The starting design was a helical minibinder of 73 residues, modelled against a zinc-dependent peptidase from Cyanophyceae, of which the sequence here may be a single domain.

Target sequence: MQQNSDYLIWAEVMTKEYQRLCNDVQLDRKTVIDSYGATNPAEFFAVATETFFEKPHQLQNQHPALYQLLQRYYQLAPVQWD

Starting binder sequence: MEPKEIIRYYKRITREAVEAVENSGDKEDLIEDLIEIYDEYMEELSGKSEEVADVATRINKAMLFFALWVFSQ

Structure prediction before any mutation:
Amino acid sequence: MQQNSDYLIWAEVMTKEYQRLCNDVQLDRKTVIDSYGATNPAEFFAVATETFFEKPHQLQNQHPALYQLLQRYYQLAPVQWD
Amino acid sequence: MEPKEIIRYYKRITREAVEAVENSGDKEDLIEDLIEIYDEYMEELSGKSEEVADVATRINKAMLFFALWVFSQ
Repeated sequence: MQQNSDYLIWAEVMTKEYQRLCNDVQLDRKTVIDSYGATNPAEFFAVATETFFEKPHQLQNQHPALYQLLQRYYQLAPVQWD
Repeated sequence: MEPKEIIRYYKRITREAVEAVENSGDKEDLIEDLIEIYDEYMEELSGKSEEVADVATRINKAMLFFALWVFSQ
């Protein structure tokens, strides 16, 4: 039962961030997360993971909930790898 | 384990998981493909240090949540 709450938290953040990216791309806004991540949920997961490793400071600044989620579940802190 | 090597494993596994979603015909096929991807990485990583095995464990959790989330979409 309690392990389901970890997933629900994870899924809530991922869904909100996916919807945010789709909306930003539709509005032609500049995005830290590559607009290709708005193609479908699987591509969003891959692009978000790539952004976490390639642009960790920008992701943390613009998407703190997503960055903290990925940092928690990967147990890595790329912002510290400078 | 060097940060660059960790990044390569996460990126490779993530792209393989996306390809599995694109190529799988149903949820059961997707689950089987993800398990095969995980098993391949566990074999590759088990021949290395204990630090590398810890990375593999974290990858497994990420893959599980990914599969559950994709199914809910």

The binder met the target with its first and third helices. Helix 1 ran from a hydrophobic patch at target Phe53, Leu76 and Trp81 towards target Ala42, passing the acidic Glu54, Glu50 and Glu43. Helix 3 lay across an aromatic surface that included target Tyr7, Trp10, Phe45, Tyr73 and Tyr74. All structures and binding effects described here were computed, and none was measured. Each trial made swaps in the best binder so far, called the parent.

## Trial 1: R15Y and W69T

R15Y replaced an arginine that formed salt bridges with target Glu43 and Glu50. W69T replaced a tryptophan that lay among target residues including Trp10, Met14 and Pro41 and hydrogen-bonded to Thr15. The variant underperformed in silico and was discarded. It could not be placed reliably on the target. Threonine probably could not fill the space left by the indole ring, although the lost salt bridges may also have mattered.

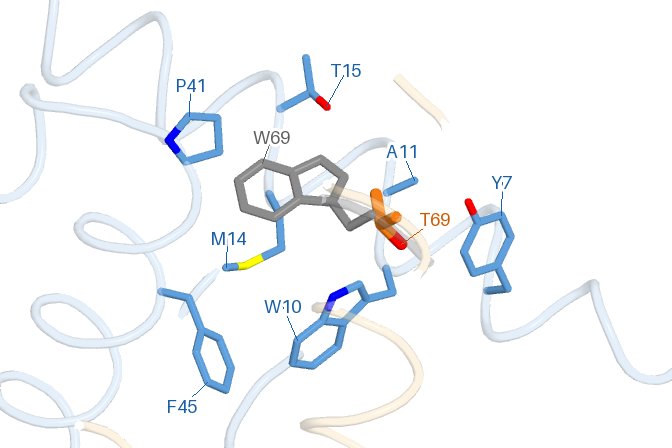
W69T, with the old side chain in gray, the new one in orange, and target residues including Trp10, Met14, Thr15 and Pro41 in blue. The close-ups each come from a single predicted structure, whose polar contacts are dashed; the discussion ignores those that don't recur across predictions.

## Trial 2: P3L and F66L

P3L altered a proline resting on target Trp81, and F66L a ring touching target Ala42 and Phe45. The pair was predicted to be neutral, so the parent stood. Binder Leu3 still reached Trp81, while Leu66 retained only Phe45, suggesting that an aliphatic side chain could do much of the ring's work.

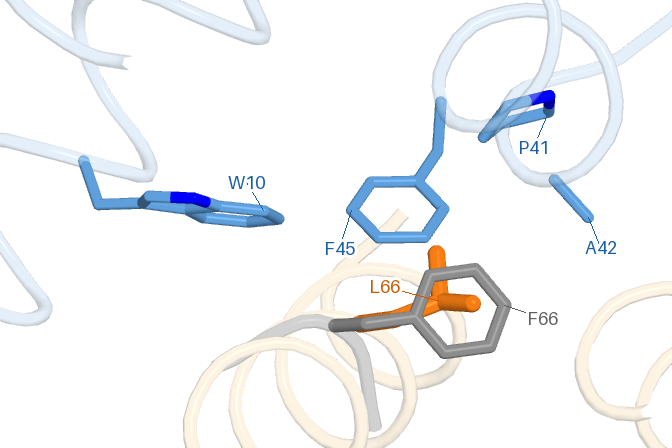
F66L beside target Trp10, Pro41, Ala42 and Phe45.

## Trial 3: I7V and R15N

I7V shortened a side chain touching target Phe53 and Trp81, while R15N removed the charge paired with target Glu43 and Glu50. The variant was level with the parent by the score and was not kept. Binder Val7 touched only Phe53, and Asn15 found no lasting partner. The arginine's salt bridges thus appeared dispensable, perhaps because water competes well for such charges.

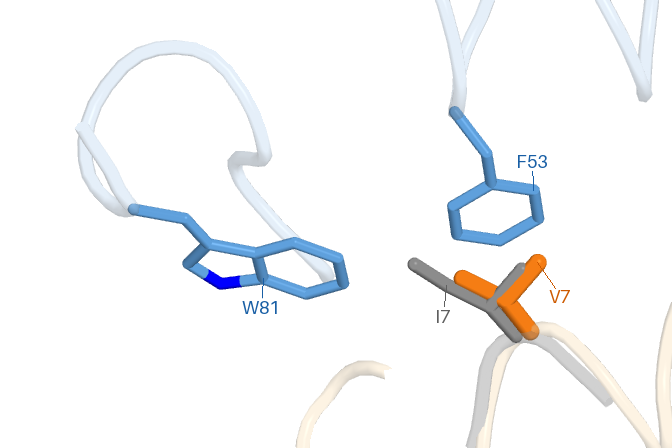
I7V with target Phe53 and Trp81.

## Trial 4: R15Q and V21T

R15Q again replaced the partner of target Glu43 and Glu50, and V21T introduced a hydroxyl where valine met target Ala42. Neither gain nor loss was predicted, and the parent remained. Binder Gln15 made no persistent contact, whereas Thr21 stayed against Ala42, presumably because threonine closely resembles valine in shape.

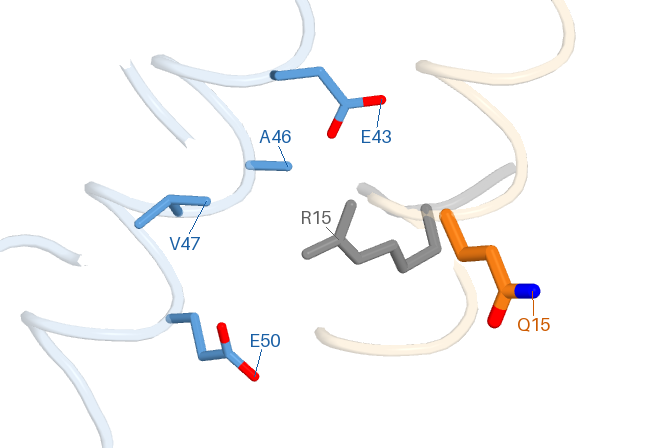
R15Q near target Glu43, Ala46, Val47 and Glu50.

## Trial 5: K11R and E22R

K11R exchanged the lysine that lay against target Glu54 in a salt bridge, and E22R reversed a negative charge close to target Glu43. The swaps were predicted to be neutral and were not retained. Each arginine paired with its neighbouring glutamate, while binder Lys61 lost contact with target Tyr73. Better charge matching apparently offered little net benefit here.

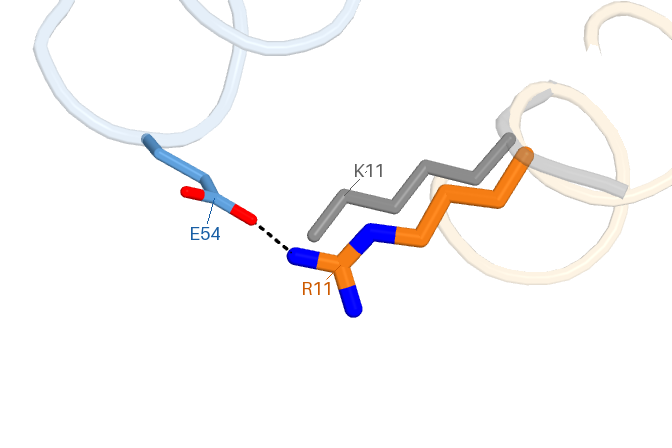
K11R with target Glu54.

## Trial 6: P3L and F65R

P3L, at the contact with target Trp81, was combined with F65R, which replaced a ring lying against target Asp6, Tyr7, Trp10 and Tyr73. The result was a predicted loss, and the parent was kept. No dependable binding arrangement emerged. Since P3L had been tolerated in trial 2, binder Arg65 was the likelier cause, its long, positively charged side chain perhaps fitting poorly among these rings.

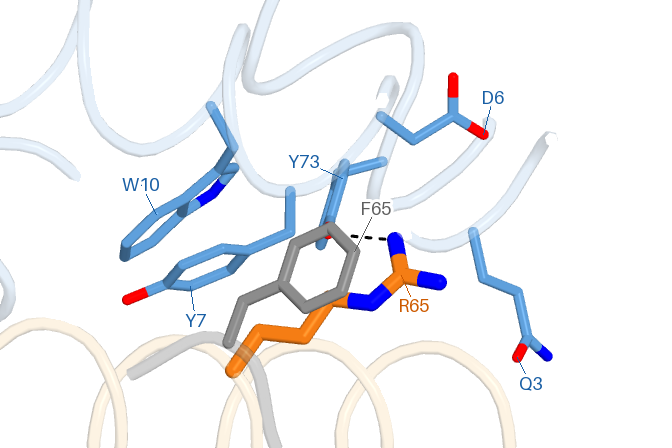
F65R among target Asp6, Tyr7, Trp10 and Tyr73.

## Trial 7: K11E and V18L

K11E reversed the charge paired with target Glu54, and V18L enlarged a side chain resting on target Ala42. This design was expected to be a weaker binder and was set aside. Its position on the target was too uncertain to assign contacts. Repulsion from Glu54 and crowding near Ala42 were both plausible causes.

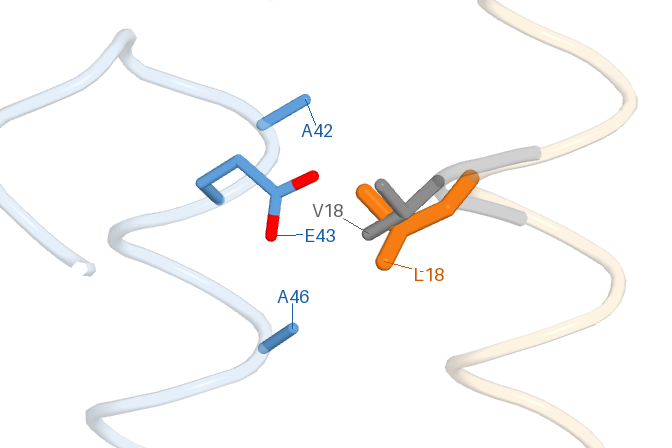
V18L beside target Ala42, Glu43 and Ala46.

## Trial 8: Y10W and L68F

Y10W replaced a tyrosine that touched target Phe53, Tyr74 and Leu76 and hydrogen-bonded to the Tyr74 backbone. L68F altered the contact with target Tyr7. The variant matched the parent in silico and did not replace it. The binder's new Trp10 lost the hydrogen bond and the Leu76 contact, while its Phe68 stayed on target Tyr7. The larger rings may have compensated for those losses.

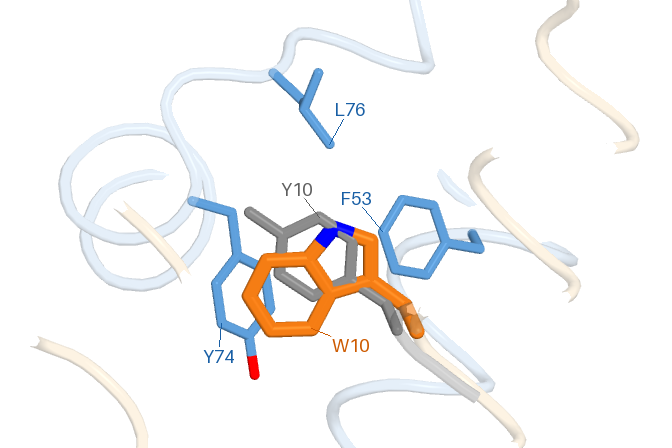
Y10W with target Phe53, Tyr74 and Leu76.

## Trial 9: F65A and L68R

F65A removed the ring facing target Asp6, Tyr7, Trp10 and Tyr73, and L68R replaced the leucine on target Tyr7. The predicted effect was neutral, leaving the parent in place. Binder Ala65 still touched Trp10 and Tyr73, and Arg68 added a hydrogen bond to target Asn4 and a backbone hydrogen bond with Tyr7. Binder Arg58 and Gln73 also gained hydrogen bonds. Either the ring was unnecessary or these polar contacts offset its removal.

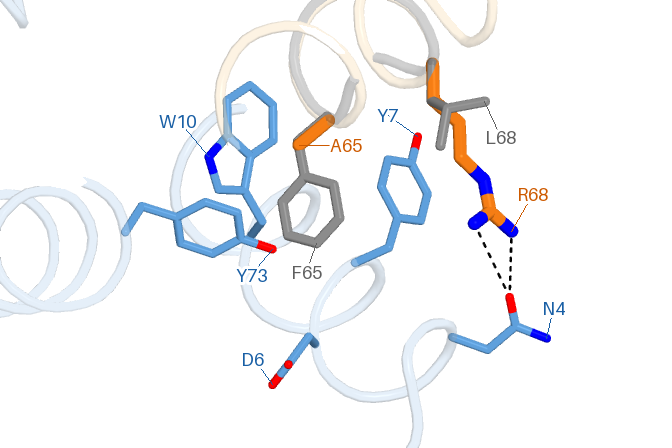
F65A and L68R with target Asn4, Asp6, Tyr7, Trp10 and Tyr73.

## Trial 10: K11E and F65L

K11E again replaced the partner of target Glu54, now alongside F65L at the site formed by target Asp6, Tyr7, Trp10 and Tyr73. The design was comparable by the score, and the parent stood. Binder Leu65 retained the aromatic contacts, and Glu11 sat near Glu54 despite their like charges. This tolerance pointed to V18L as the likelier liability in trial 7, though it was never tested alone.

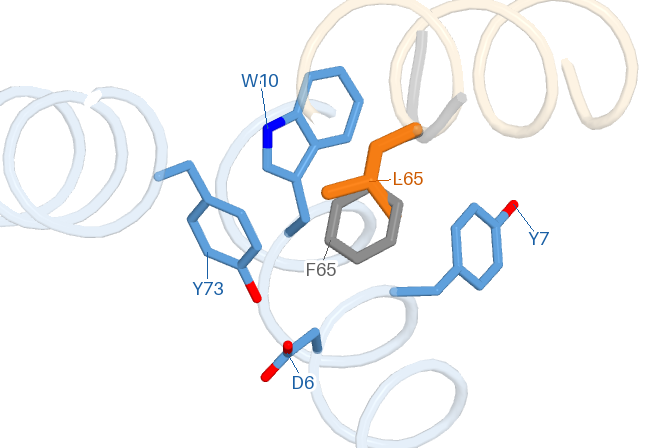
F65L beside target Asp6, Tyr7, Trp10 and Tyr73.

## Trial 11: P3Y and I7A

P3Y replaced the proline on target Trp81, and I7A trimmed the isoleucine touching target Phe53 and Trp81. The variant outperformed the parent in silico, and both swaps were carried forward. The new residues kept the same partners, and binder Arg15 gained contact with target Ala46. A ring at position 3 with a small residue one turn away may have fitted this patch better, but their contributions could not be separated.

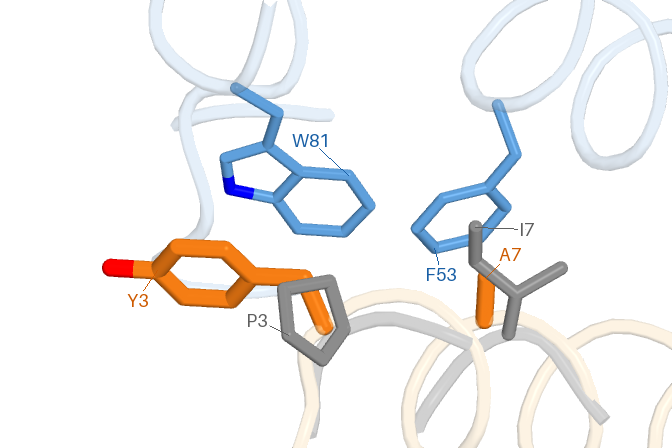
I7A and P3Y with target Phe53 and Trp81.

## Trial 12: R58N and F65A

R58N shortened an arginine that, in this parent, lay against target Gln75 and hydrogen-bonded to its backbone. F65A again removed the ring from target Asp6, Tyr7, Trp10 and Tyr73. The pair gave a large predicted gain, and the variant became the parent.

Binder Asn58 touched target Tyr74 and Gln75 and hydrogen-bonded to the Tyr74 backbone. Binder Ala65 retained Trp10 and Tyr73, while Ile6 lost target Leu76. Shorter side chains may have let helix 3 settle more comfortably. Because F65A had been neutral alongside L68R, the gain could not be assigned to alanine alone.

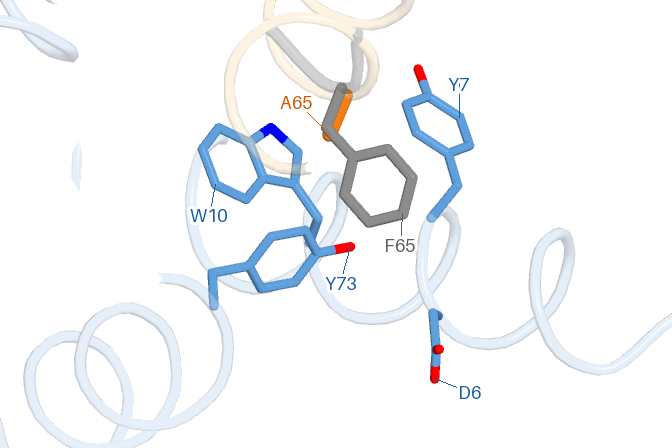
F65A facing target Asp6, Tyr7, Trp10 and Tyr73.

## Trial 13: Y3H and V21Y

Y3H exchanged the ring on target Trp81, and V21Y enlarged the residue on target Ala42. The design was expected to be a stronger binder and became the new parent. Binder His3 and Tyr21 touched the same residues as their predecessors, so the contacts did not explain the gain.

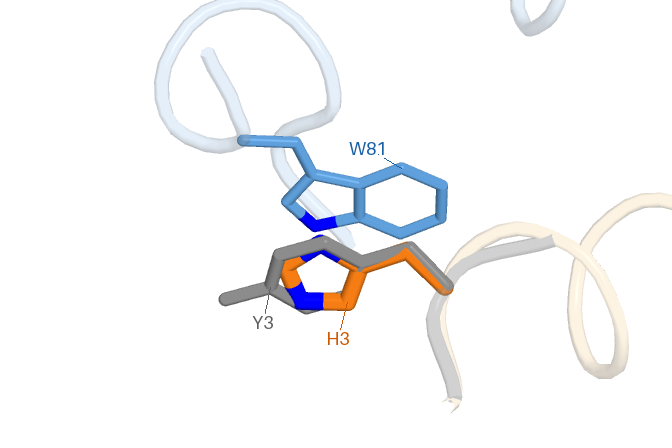
Y3H beside target Trp81.

## Trial 14: A7Y and R15I

A7Y enlarged the alanine on target Phe53, and R15I replaced the arginine that bridged target Glu43 and Glu50 and touched Ala46. The variant was far inferior by the score and was dropped. The binder's Tyr7 touched Phe53 and hydrogen-bonded to target Glu54, but its Lys11 lost contact with Glu50 and the salt bridge to Glu54. Binder Ile15 had no stable partner. As Arg15 had proved replaceable in the starting design, intrusion by the tyrosine seemed the likelier cause, although isoleucine may have contributed.

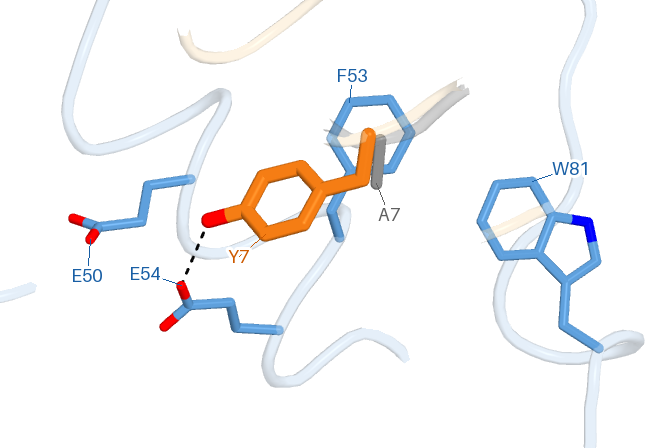
A7Y among target Glu50, Phe53, Glu54 and Trp81.

## Trial 15: A65Y and W69Y

A65Y placed a ring where alanine touched target Trp10 and Tyr73. W69Y replaced the tryptophan spanning target Tyr7, Trp10, Ala11, Met14, Thr15 and Pro41. Together they were predicted to be strongly deleterious, and the parent was retained. Binder Tyr65 additionally reached target Asp6 and Tyr7, but Tyr69 kept only Ala11 and Met14, without the former hydrogen bonds. Binder Ala62 and Gln73 also lost contacts. Tyrosine probably could not reproduce the indole's broad fit, and bulk at position 65 may have compounded this.

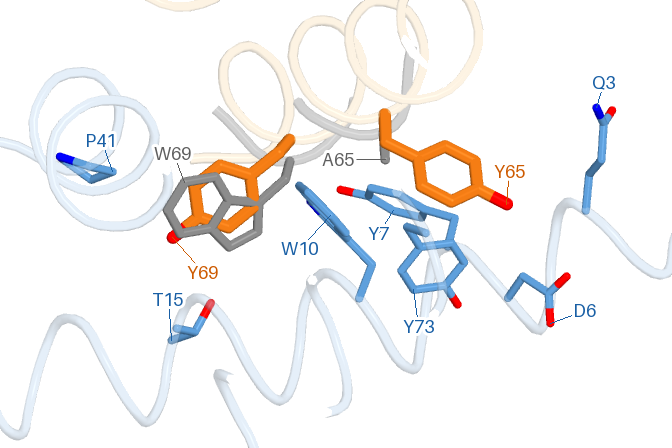
W69Y and A65Y with target residues including Tyr7, Trp10, Thr15, Pro41 and Tyr73.

## Trial 16: E16L and D39R

E16L in helix 1 and D39R in helix 2 changed residues that had no sustained contact with the target. The variant underperformed in silico and was not kept. Neither new residue engaged the target, though binder Ala62 lost contact with target Trp10. The contacts offered no direct explanation, and an effect on the binder's own fold or charge was possible.

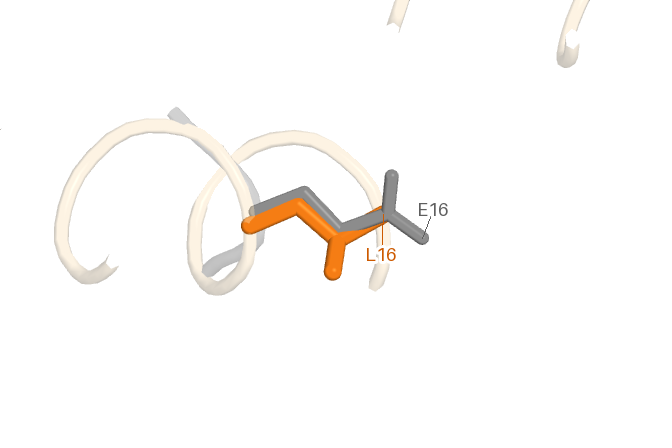
E16L, with no target residue near enough to be drawn.

## Trial 17: E22R and F66Y

E22R reversed the charge near target Glu43, and F66Y added a hydroxyl to the ring on target Ala42 and Phe45. The pair was predicted to be neutral and was not adopted. Binder Arg22 formed a salt bridge with Glu43, Tyr66 kept the existing contacts, and Trp69 and Val70 gained target Tyr18 and Pro41, respectively. As in trial 5, relieving the repulsion seemed to matter little.

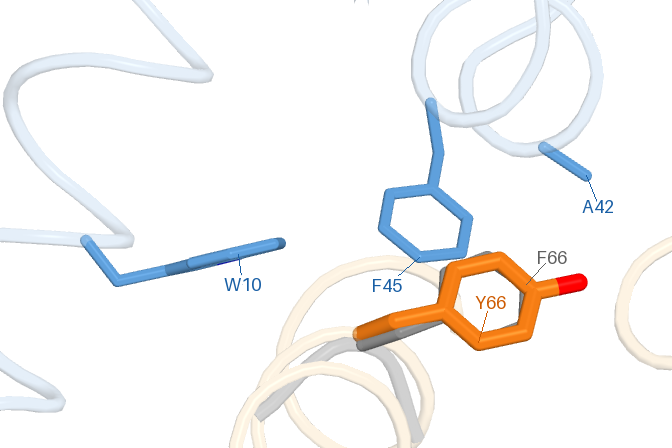
F66Y beside target Trp10, Ala42 and Phe45.

## Trial 18: K61L and A65E

K61L replaced a lysine that paired with target Asp6 and lay against Tyr73, while A65E introduced a charge beside target Trp10 and Tyr73. The variant was equivalent by the score, so the parent remained. Binder Leu61 kept only Tyr73, and Trp69 lost its backbone hydrogen bond with target Tyr7. Binder Glu65 touched target Tyr7, Trp10 and Tyr73 and hydrogen-bonded to the last, which may have balanced those losses.

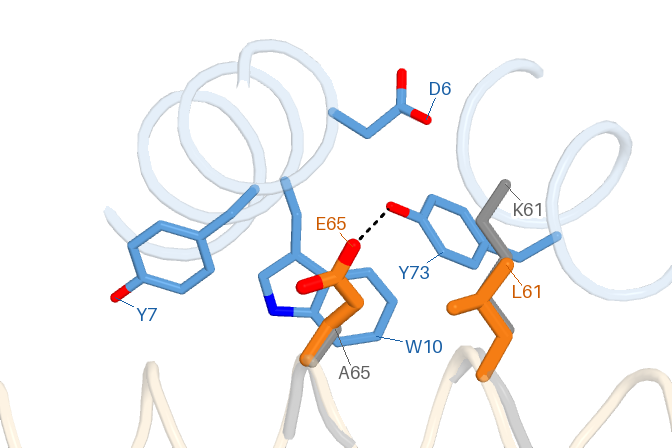
A65E and K61L with target Asp6, Tyr7, Trp10 and Tyr73.

## The resulting design and the target's preferences

The best design came from trial 13. It carried P3H, I7A, V21Y, R58N and F65A relative to the start, was far superior to it by the score, and had a confidently predicted interface.

Final binder sequence: MEHKEIARYYKRITREAVEAYENSGDKEDLIEDLIEIYDEYMEELSGKSEEVADVATNINKAMLAFALWVFSQ

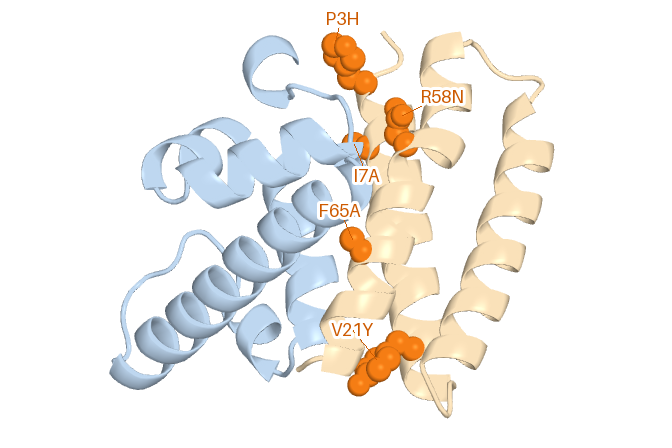
The final complex, with the target in pale blue, the binder in pale orange, and side chains differing from the start as orange spheres.

Because swaps were always paired, preferences at single positions remained inferences. On binder helix 3, the predictions favored tryptophan at 69, spanning the target surface from Trp10 to Pro41, and asparagine at 58 together with alanine at 65. Position 65 also tolerated leucine and glutamate, whereas designs with arginine or tyrosine there fared worse. Phenylalanine, leucine and tyrosine all served at binder position 66 against target Phe45.

On binder helix 1, the predictions favored a ring at 3 against target Trp81, a small residue at 7 against target Phe53, and tyrosine at 21 with valine retained at 18 beside target Ala42. Either tyrosine or tryptophan served at binder position 10. Charge matching at binder positions 11, 15 and 22 appeared less important than shape. The predictions argued against shrinking binder Trp69, placing a large ring at 7, enlarging Val18, or assuming that residues outside the interface could be changed freely.